Biochemist: How does the starting design, a 64-residue minibinder, sit on its target, a probable nicotinate-nucleotide adenylyltransferase from bacteria?

Target: MRKIGLLGGTFDPVHNGHIEIAYSFINSGFIDELWILLTPFPPHKLGEKHVPYEKRLSMLKAAFSDTDFKILSIEKELPKPSYTYRTIQILKENNPDTFFYFCLGEDSLAQFHTWKHFEEILDEAELLVAKRPQSDHKNVDNEILSKTTFVEHTPIEVSSSAIRDRISEIKFLKSNIPEQVYSIIEKENLYR

Starting design: MLTSEEQYERLVELFREAKERHGGDKAAVVSAFLAASAELKDDYAERNGIDPNFLQIYLPYMLY

A model of the two together, with the target as the first chain:
Amino acid sequence: MRKIGLLGGTFDPVHNGHIEIAYSFINSGFIDELWILLTPFPPHKLGEKHVPYEKRLSMLKAAFSDTDFKILSIEKELPKPSYTYRTIQILKENNPDTFFYFCLGEDSLAQFHTWKHFEEILDEAELLVAKRPQSDHKNVDNEILSKTTFVEHTPIEVSSSAIRDRISEIKFLKSNIPEQVYSIIEKENLYR
Amino acid sequence: MLTSEEQYERLVELFREAKERHGGDKAAVVSAFLAASAELKDDYAERNGIDPNFLQIYLPYMLY
Repeated sequence: MRKIGLLGGTFDPVHNGHIEIAYSFINSGFIDELWILLTPFPPHKLGEKHVPYEKRLSMLKAAFSDTDFKILSIEKELPKPSYTYRTIQILKENNPDTFFYFCLGEDSLAQFHTWKHFEEILDEAELLVAKRPQSDHKNVDNEILSKTTFVEHTPIEVSSSAIRDRISEIKFLKSNIPEQVYSIIEKENLYR
Repeated sequence: MLTSEEQYERLVELFREAKERHGGDKAAVVSAFLAASAELKDDYAERNGIDPNFLQIYLPYMLY
């Protein structure tokens, strides 16, 4: 049975924090493959420095070009509205003999009980959660914890919003995004 | 009835209100925002074909 980690996000843009956590998951030994699920959000811009799905996809492909990671655009192909458990069911139907981990950070685990249909998600997959060395999870329900495997991860302090806000700071960008992503941002004048 | 763009503008307003109320306590801002926006956020997700869980996870951090 093939074990696959699902790592979702907006990646607007993808940055070194995303790269680091992706490697923490694949190098954990709990999964055979990592699949990256690019969400089609946000669909609107209110004068904000966000880029369209296709540009985010291009940067994501560039960031992981040296990896065997699979980048899914299935969210554009799913029946709408879509729930997370339905997405996993469809992936399992299309990929028999596969076990899915849904890859999360600690903040998402702490809020997982508020997710729509979280019990149905746990029927279809388990959670693979990147934890900080000093964290505990005493406030997470045992039902959720019983379906959770932890991976140790030391976070890089970077966010997509910080990159967008500081887009003119060349040294900041080069320190926090892959070179291939920086090249796309520069060539296409993104986030400006 | 609000348009999708007007719904998004209202979500941004609710986030600003939560941030003003709770200041630099990020967890409190996110929690208050998600509580205040629950119905609107879900309706917005449905209208725009977004997984509501992904909207819940990512929207607060995009706005912060």

Structural biologist: Mostly through helix 3 and the loop before it. Binder Phe54 lies against a largely hydrophobic patch, Leu55, Leu59 and Met62 gather around target Phe41, and binder Asp51 and Asn53 hydrogen bond to target Thr84. All structures and binding effects here are computed, not measured. Each candidate is built on and compared with the best design so far, the reference.

Biochemist: What does Y58K do?

Structural biologist: Binder Tyr58, in helix 3, rests on target Gly8, Gly9 and Thr10 and hydrogen bonds to both glycine backbones. With lysine, computed binding goes down sharply. No reliable pose emerges, perhaps because a flexible, charged chain replaces a flat ring.

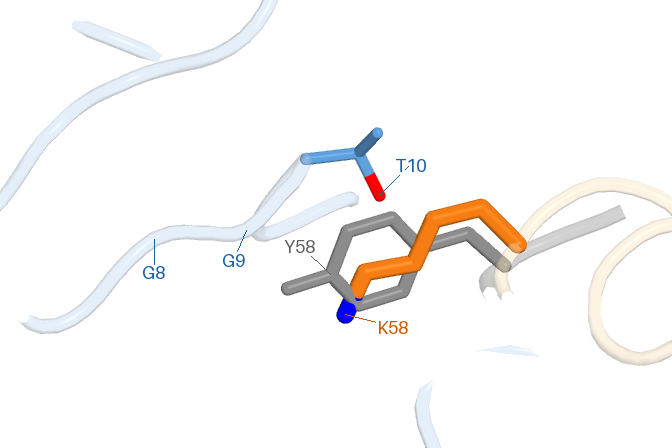
Y58K near target Gly8, Gly9 and Thr10, with the old side chain gray, the new one orange and target residues blue. Each close-up shows one of several predicted models, with close polar atoms joined by dashes; only those that persist from model to model count as bonds in the text.

Biochemist: And N48L/P52V/M62F?

Structural biologist: Binder Asn48 touches target Pro43, Pro52 meets target Tyr83 and Lys116, and Met62 meets target Phe41, Pro42 and His50. The candidate is predicted to bind much more weakly. Its placement is uncertain, and no single mutation can be blamed.

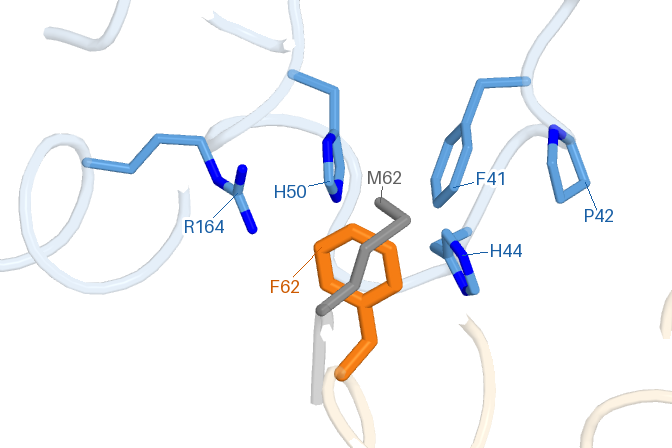
M62F near target Phe41, Pro42 and His50.

Biochemist: What about E46M/P52L/F54L?

Structural biologist: Binder Glu46 grazes target Pro81, Pro52 sits as described, and Phe54 contacts target Leu37, Thr39, Glu75 and Phe102. The combination is computed to be unfavorable. Met46 now packs against target Pro81 and Leu52 makes a backbone hydrogen bond with target Ser82, but Leu54 hardly reaches its patch. Losing the ring may outweigh those gains.

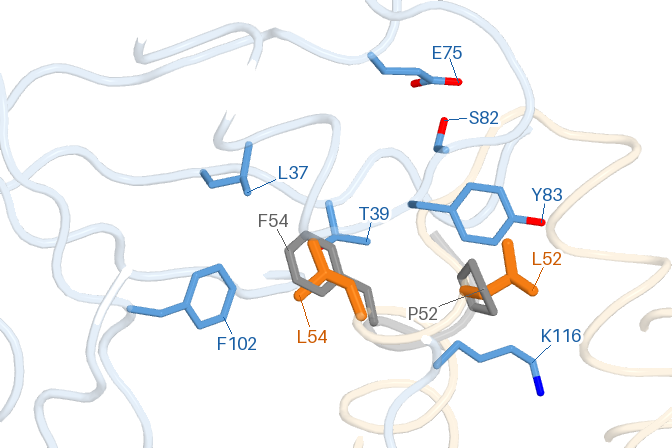
F54L and P52L with target Leu37, Thr39, Ser82 and Phe102.

Biochemist: How does F54K fare?

Structural biologist: It removes the same ring from that patch, and the candidate is expected to be a weaker binder. There is no dependable pose; charge probably suits target Leu37 and Phe102 poorly, even with Glu75 nearby.

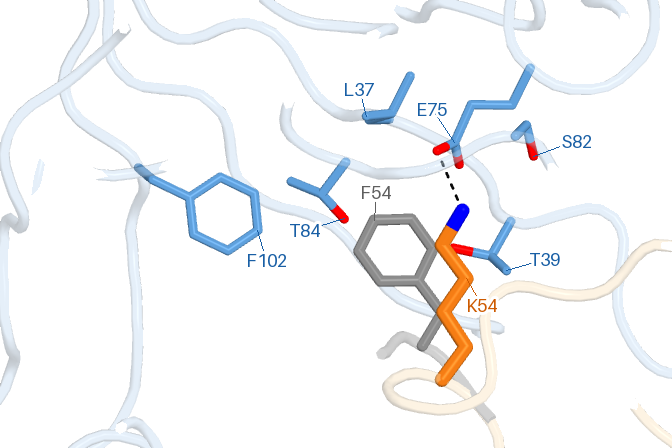
F54K near target Leu37, Glu75 and Phe102.

Biochemist: And L59D?

Structural biologist: Binder Leu59 leans on target Phe41. Computed binding is essentially unchanged, so the reference stays. The pose shifts and Asp59 finds no lasting partner, suggesting that the leucine contact is dispensable.

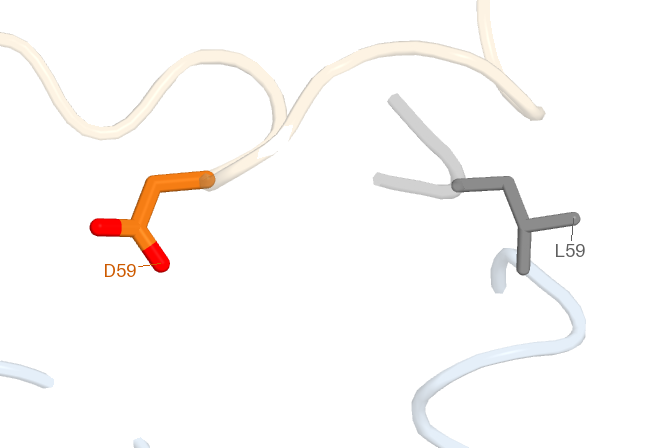
L59D, with the old binder laid onto the new pose.

Biochemist: What happens with M62Y/L63Y?

Structural biologist: Late in helix 3, Met62 touches target Phe41, Pro42 and His50, while binder Leu63 has no regular contact. The pair is predicted to bind more tightly and becomes the reference. Tyr62 keeps those partners, adds target Thr10, Asp12 and Arg164, and hydrogen bonds to Asp12 and the Phe41 backbone. Binder Tyr63 stays unengaged, so the ring and hydroxyl at 62 are the likelier cause, though neither mutation is tested alone.

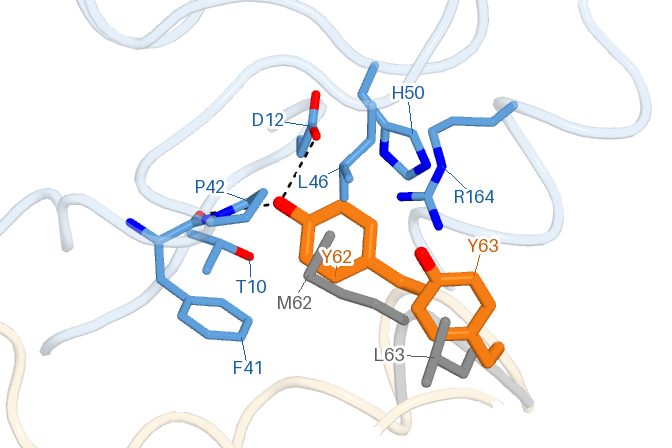
M62Y/L63Y with target Asp12, Phe41, His50 and Arg164.

Biochemist: And S31A?

Structural biologist: Binder Ser31, in helix 2, has no stable target contact. Computed binding goes up, and the mutation is carried forward. Ala31 has none either, and binder Gln56 loses its hydrogen bond to target Thr114, so the contacts don't explain the gain. Alanine may stabilize the helix.

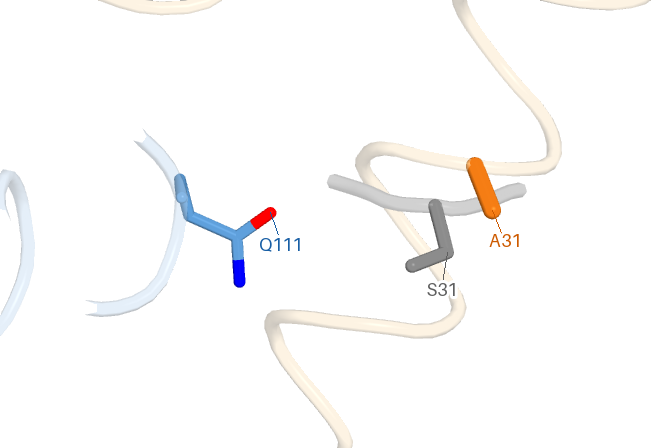
S31A near target Gln111.

Biochemist: What about Y61I?

Structural biologist: Binder Tyr61 makes a backbone hydrogen bond to target Arg164. Isoleucine is computed to be strongly unfavorable. It holds no contact, and its branched side chain may disturb the end of helix 3.

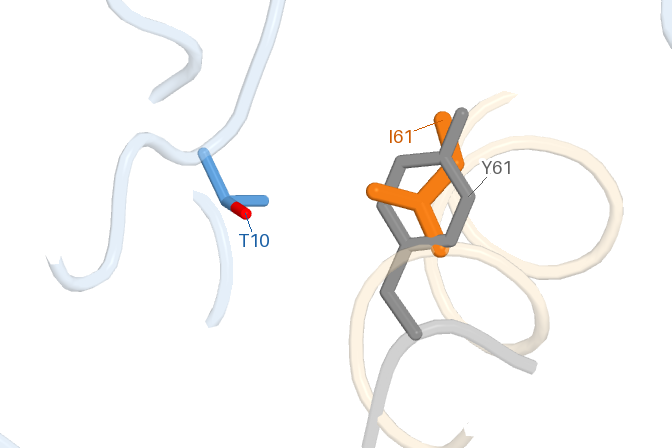
Y61I near target Thr10.

Biochemist: And Y61D?

Structural biologist: Starting from the same tyrosine and its backbone bond, computed binding goes down steeply. In a shifted pose, Asp61 touches target Ser159 and hydrogen bonds to Ser161, while binder Tyr8 and Ile50 lose packing along target Pro42 to His44. The new contacts apparently fail to compensate.

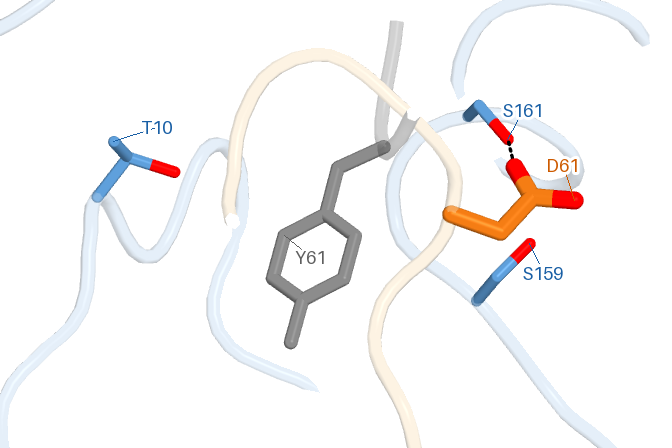
Y61D with target Thr10, Ser159 and Ser161.

Biochemist: How does I57M/Y58M/Y61D do?

Structural biologist: Besides Tyr61, this replaces Ile57, on target Trp115, and Tyr58, which now contacts target Gly9, Thr10 and Phe41 and hydrogen bonds to Thr39. It is expected to be a much weaker binder. The pose moves, Met57 keeps target Trp115, and Asp61 again bonds to target Ser161. Met58 loses the tyrosine's hydrogen bond, which may add to the cost.

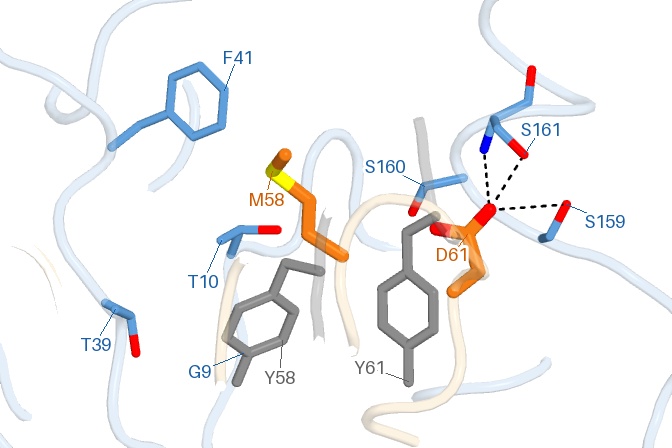
Y58M and Y61D with target Thr10, Thr39, Phe41 and Ser161.

Biochemist: And V29I/Q56I?

Structural biologist: Binder Val29 has no consistent partner, and Gln56 only brushes target Thr114 and Trp115. Predicted binding is far weaker, with no trustworthy pose. Such sparse contacts don't account for the loss.

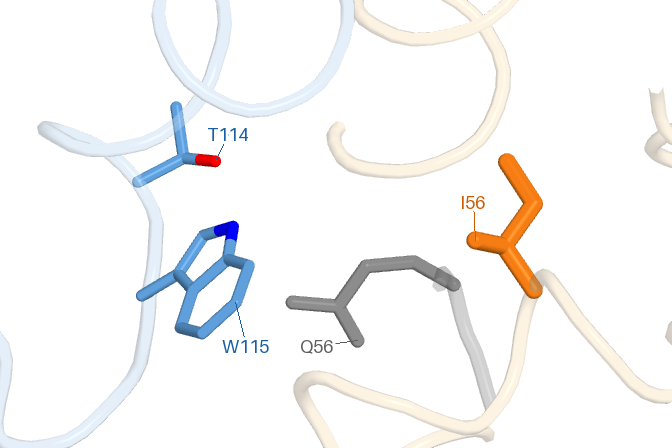
Q56I near target Thr114 and Trp115.

Biochemist: What does D51L do?

Structural biologist: Asp51, in the binder's loop, lies against target Tyr83 and hydrogen bonds to both backbone and side chain of Thr84. The mutation is computed to be highly unfavorable. The binder has no settled placement, plausibly because leucine's side chain cannot make those bonds.

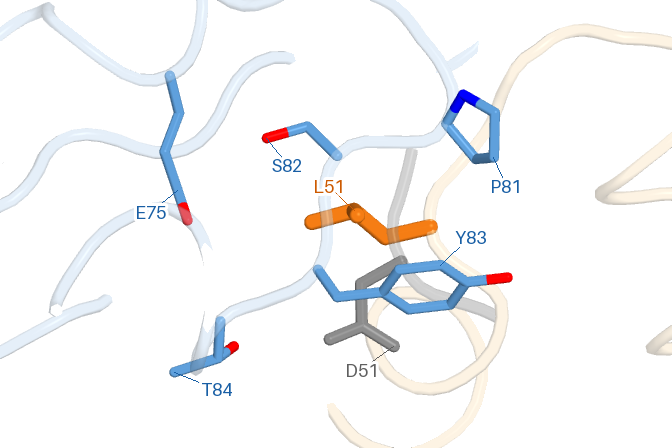
D51L near target Tyr83 and Thr84.

Biochemist: What about N53S/I57L/L59M?

Structural biologist: Binder Asn53 packs against target Trp115 and Lys116, bonding to the latter's backbone. Binder Ile57 shares that tryptophan, and Leu59 skims target Phe41. The candidate is predicted to bind far more weakly, and its pose is unresolved. Serine may be too short for the bond, but the effects cannot be separated.

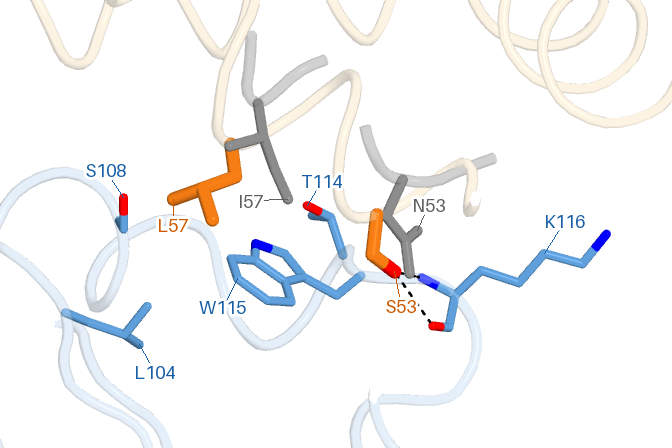
N53S and I57L near target Trp115 and Lys116.

Biochemist: And L55E?

Structural biologist: Binder Leu55 rests against target Phe41. Computed binding goes down a long way. The binder adopts a different pose in which Glu55 just reaches target His44, probably because a carboxylate is a poor partner for the phenyl ring.

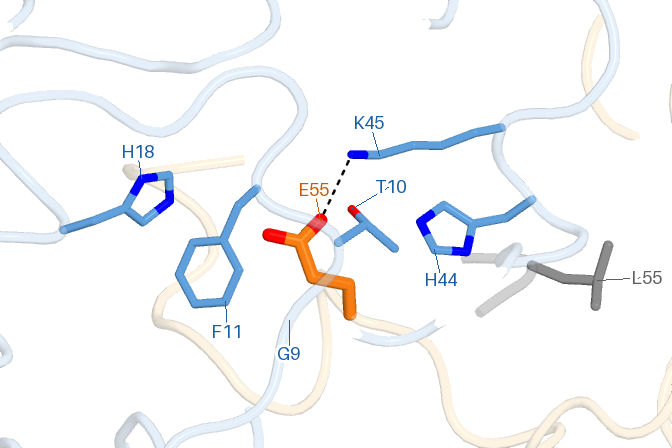
L55E near target His44 and Lys45, with the old binder laid onto the new pose.

Biochemist: How about L55I/Q56V?

Structural biologist: These replace that leucine on target Phe41 and the glutamine brushing target Thr114 and Trp115. A much weaker binder is expected, with no clear pose. Two adjacent beta-branched residues could strain helix 3.

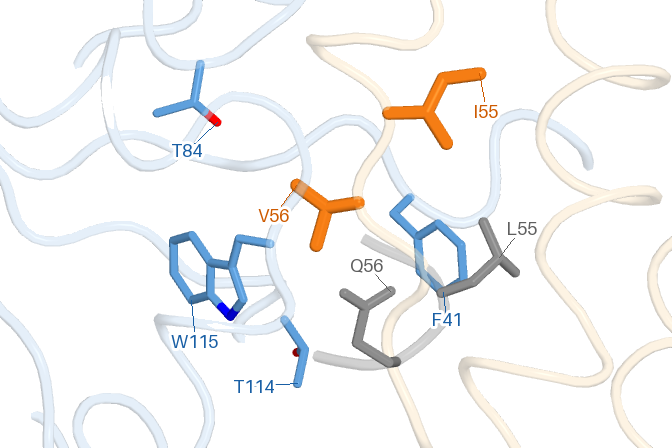
L55I/Q56V near target Phe41, Thr114 and Trp115, with the candidate laid onto the reference pose.

Biochemist: And L34Y/D51S/I57R?

Structural biologist: Binder Leu34 touches target Thr114, Asp51 holds target Thr84, and Ile57 meets target Trp115. The set is computed to be very unfavorable and cannot be placed reliably. Weaker loop bonding, added bulk or the new charge could each contribute.

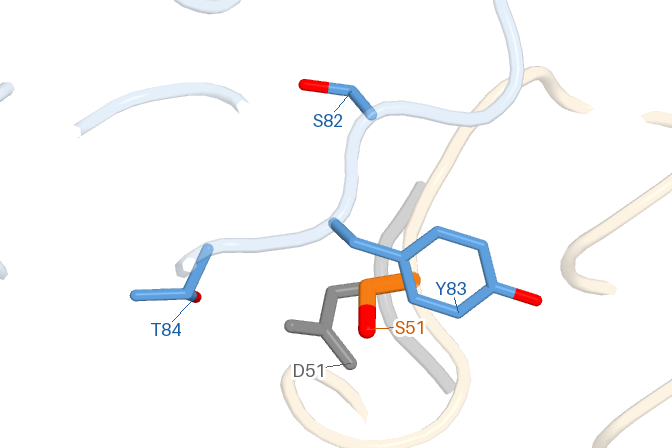
D51S near target Ser82, Tyr83 and Thr84, with the candidate laid onto the reference pose.

Biochemist: What about A27S/P60I/Y61D?

Structural biologist: Binder Ala27 grazes target Gln111, Pro60 has no steady partner, and Tyr61 has its backbone bond to target Arg164. This candidate is predicted to bind more tightly and becomes the reference. The pose shifts: Ser27 and, lightly, Ile60 meet target Asp107, while Asp61 hydrogen bonds to target His18 and the backbones of Thr10 and Phe11. Binder Lys19 gains a bond to target Ser161.

Since Y61D alone is computed to be strongly unfavorable, its companions matter. Removing proline may let helix 3 bring the carboxylate to backbone amides, which suit it well, but no candidate isolates that.

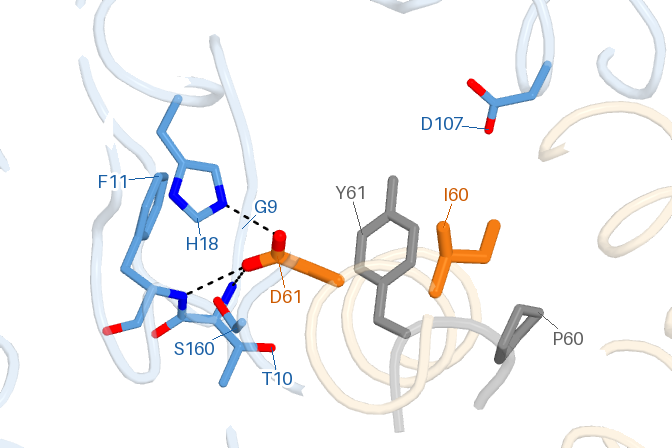
Y61D and P60I with target Thr10, Phe11, His18 and Asp107.

Biochemist: And K26L/Y63Q?

Structural biologist: Binder Lys26 lies against target Asp107, and Tyr63 now hydrogen bonds to target Glu48. Computed binding goes down. Leu26 keeps its contact, but the pose shifts and Gln63 only skims target Asp107 and Val158. Losing the hydrogen bond, or a positive charge beside an aspartate, may be responsible.

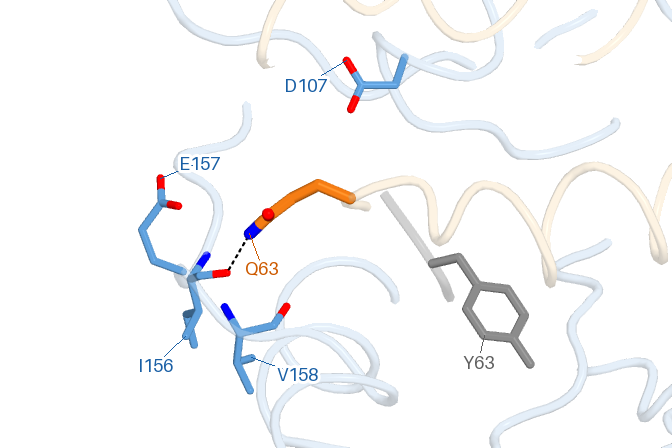
Y63Q near target Asp107 and Val158, with the old binder laid onto the new pose.

Biochemist: Which design comes out best overall?

Structural biologist: The one carrying A27S/S31A/P60I/Y61D/M62Y/L63Y. It is predicted to bind far more tightly than the start, with a confidently modelled interface.

Final design: MLTSEEQYERLVELFREAKERHGGDKSAVVAAFLAASAELKDDYAERNGIDPNFLQIYLIDYYY

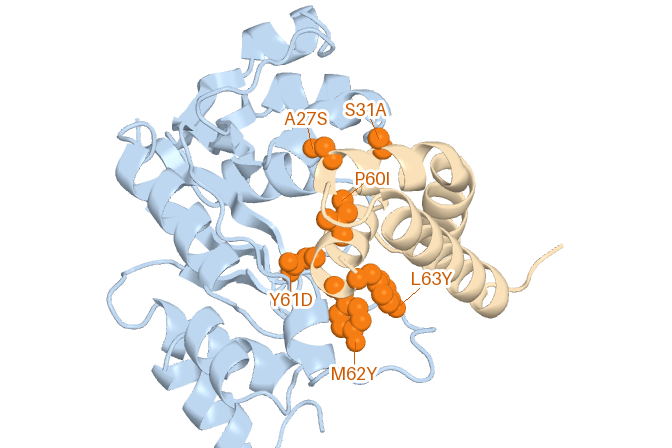
The final complex, with the target pale blue, the binder pale orange and mutated side chains as orange spheres.

Biochemist: So what does this target want from a binder?

Structural biologist: The predictions favor a hydrophobic helix face with polar anchors at both ends. At one end, binder Asp51 and Asn53 hydrogen bond to target Thr84, with the asparagine also holding the backbone of target Lys116. The middle favors aromatic Phe54 against target Leu37 and Phe102, and Leu55 and Tyr58 around target Phe41 and Pro42, with binder Ile57 on target Trp115. At the other end, Tyr62 reaches target Asp12, His50 and Arg164, and Tyr63 bonds to target Glu48. Binder Asp61 suits target Thr10, Phe11 and His18, but is favored here only alongside binder Ser27 and Ile60. Alanine is preferred to serine at 31, despite making no contact.

The predictions argue against lysine at 54 or 58, glutamate at 55, leucine at 51 and either isoleucine or aspartate alone at 61. Beta-branched residues at 56 also look risky, though they appear only in combinations.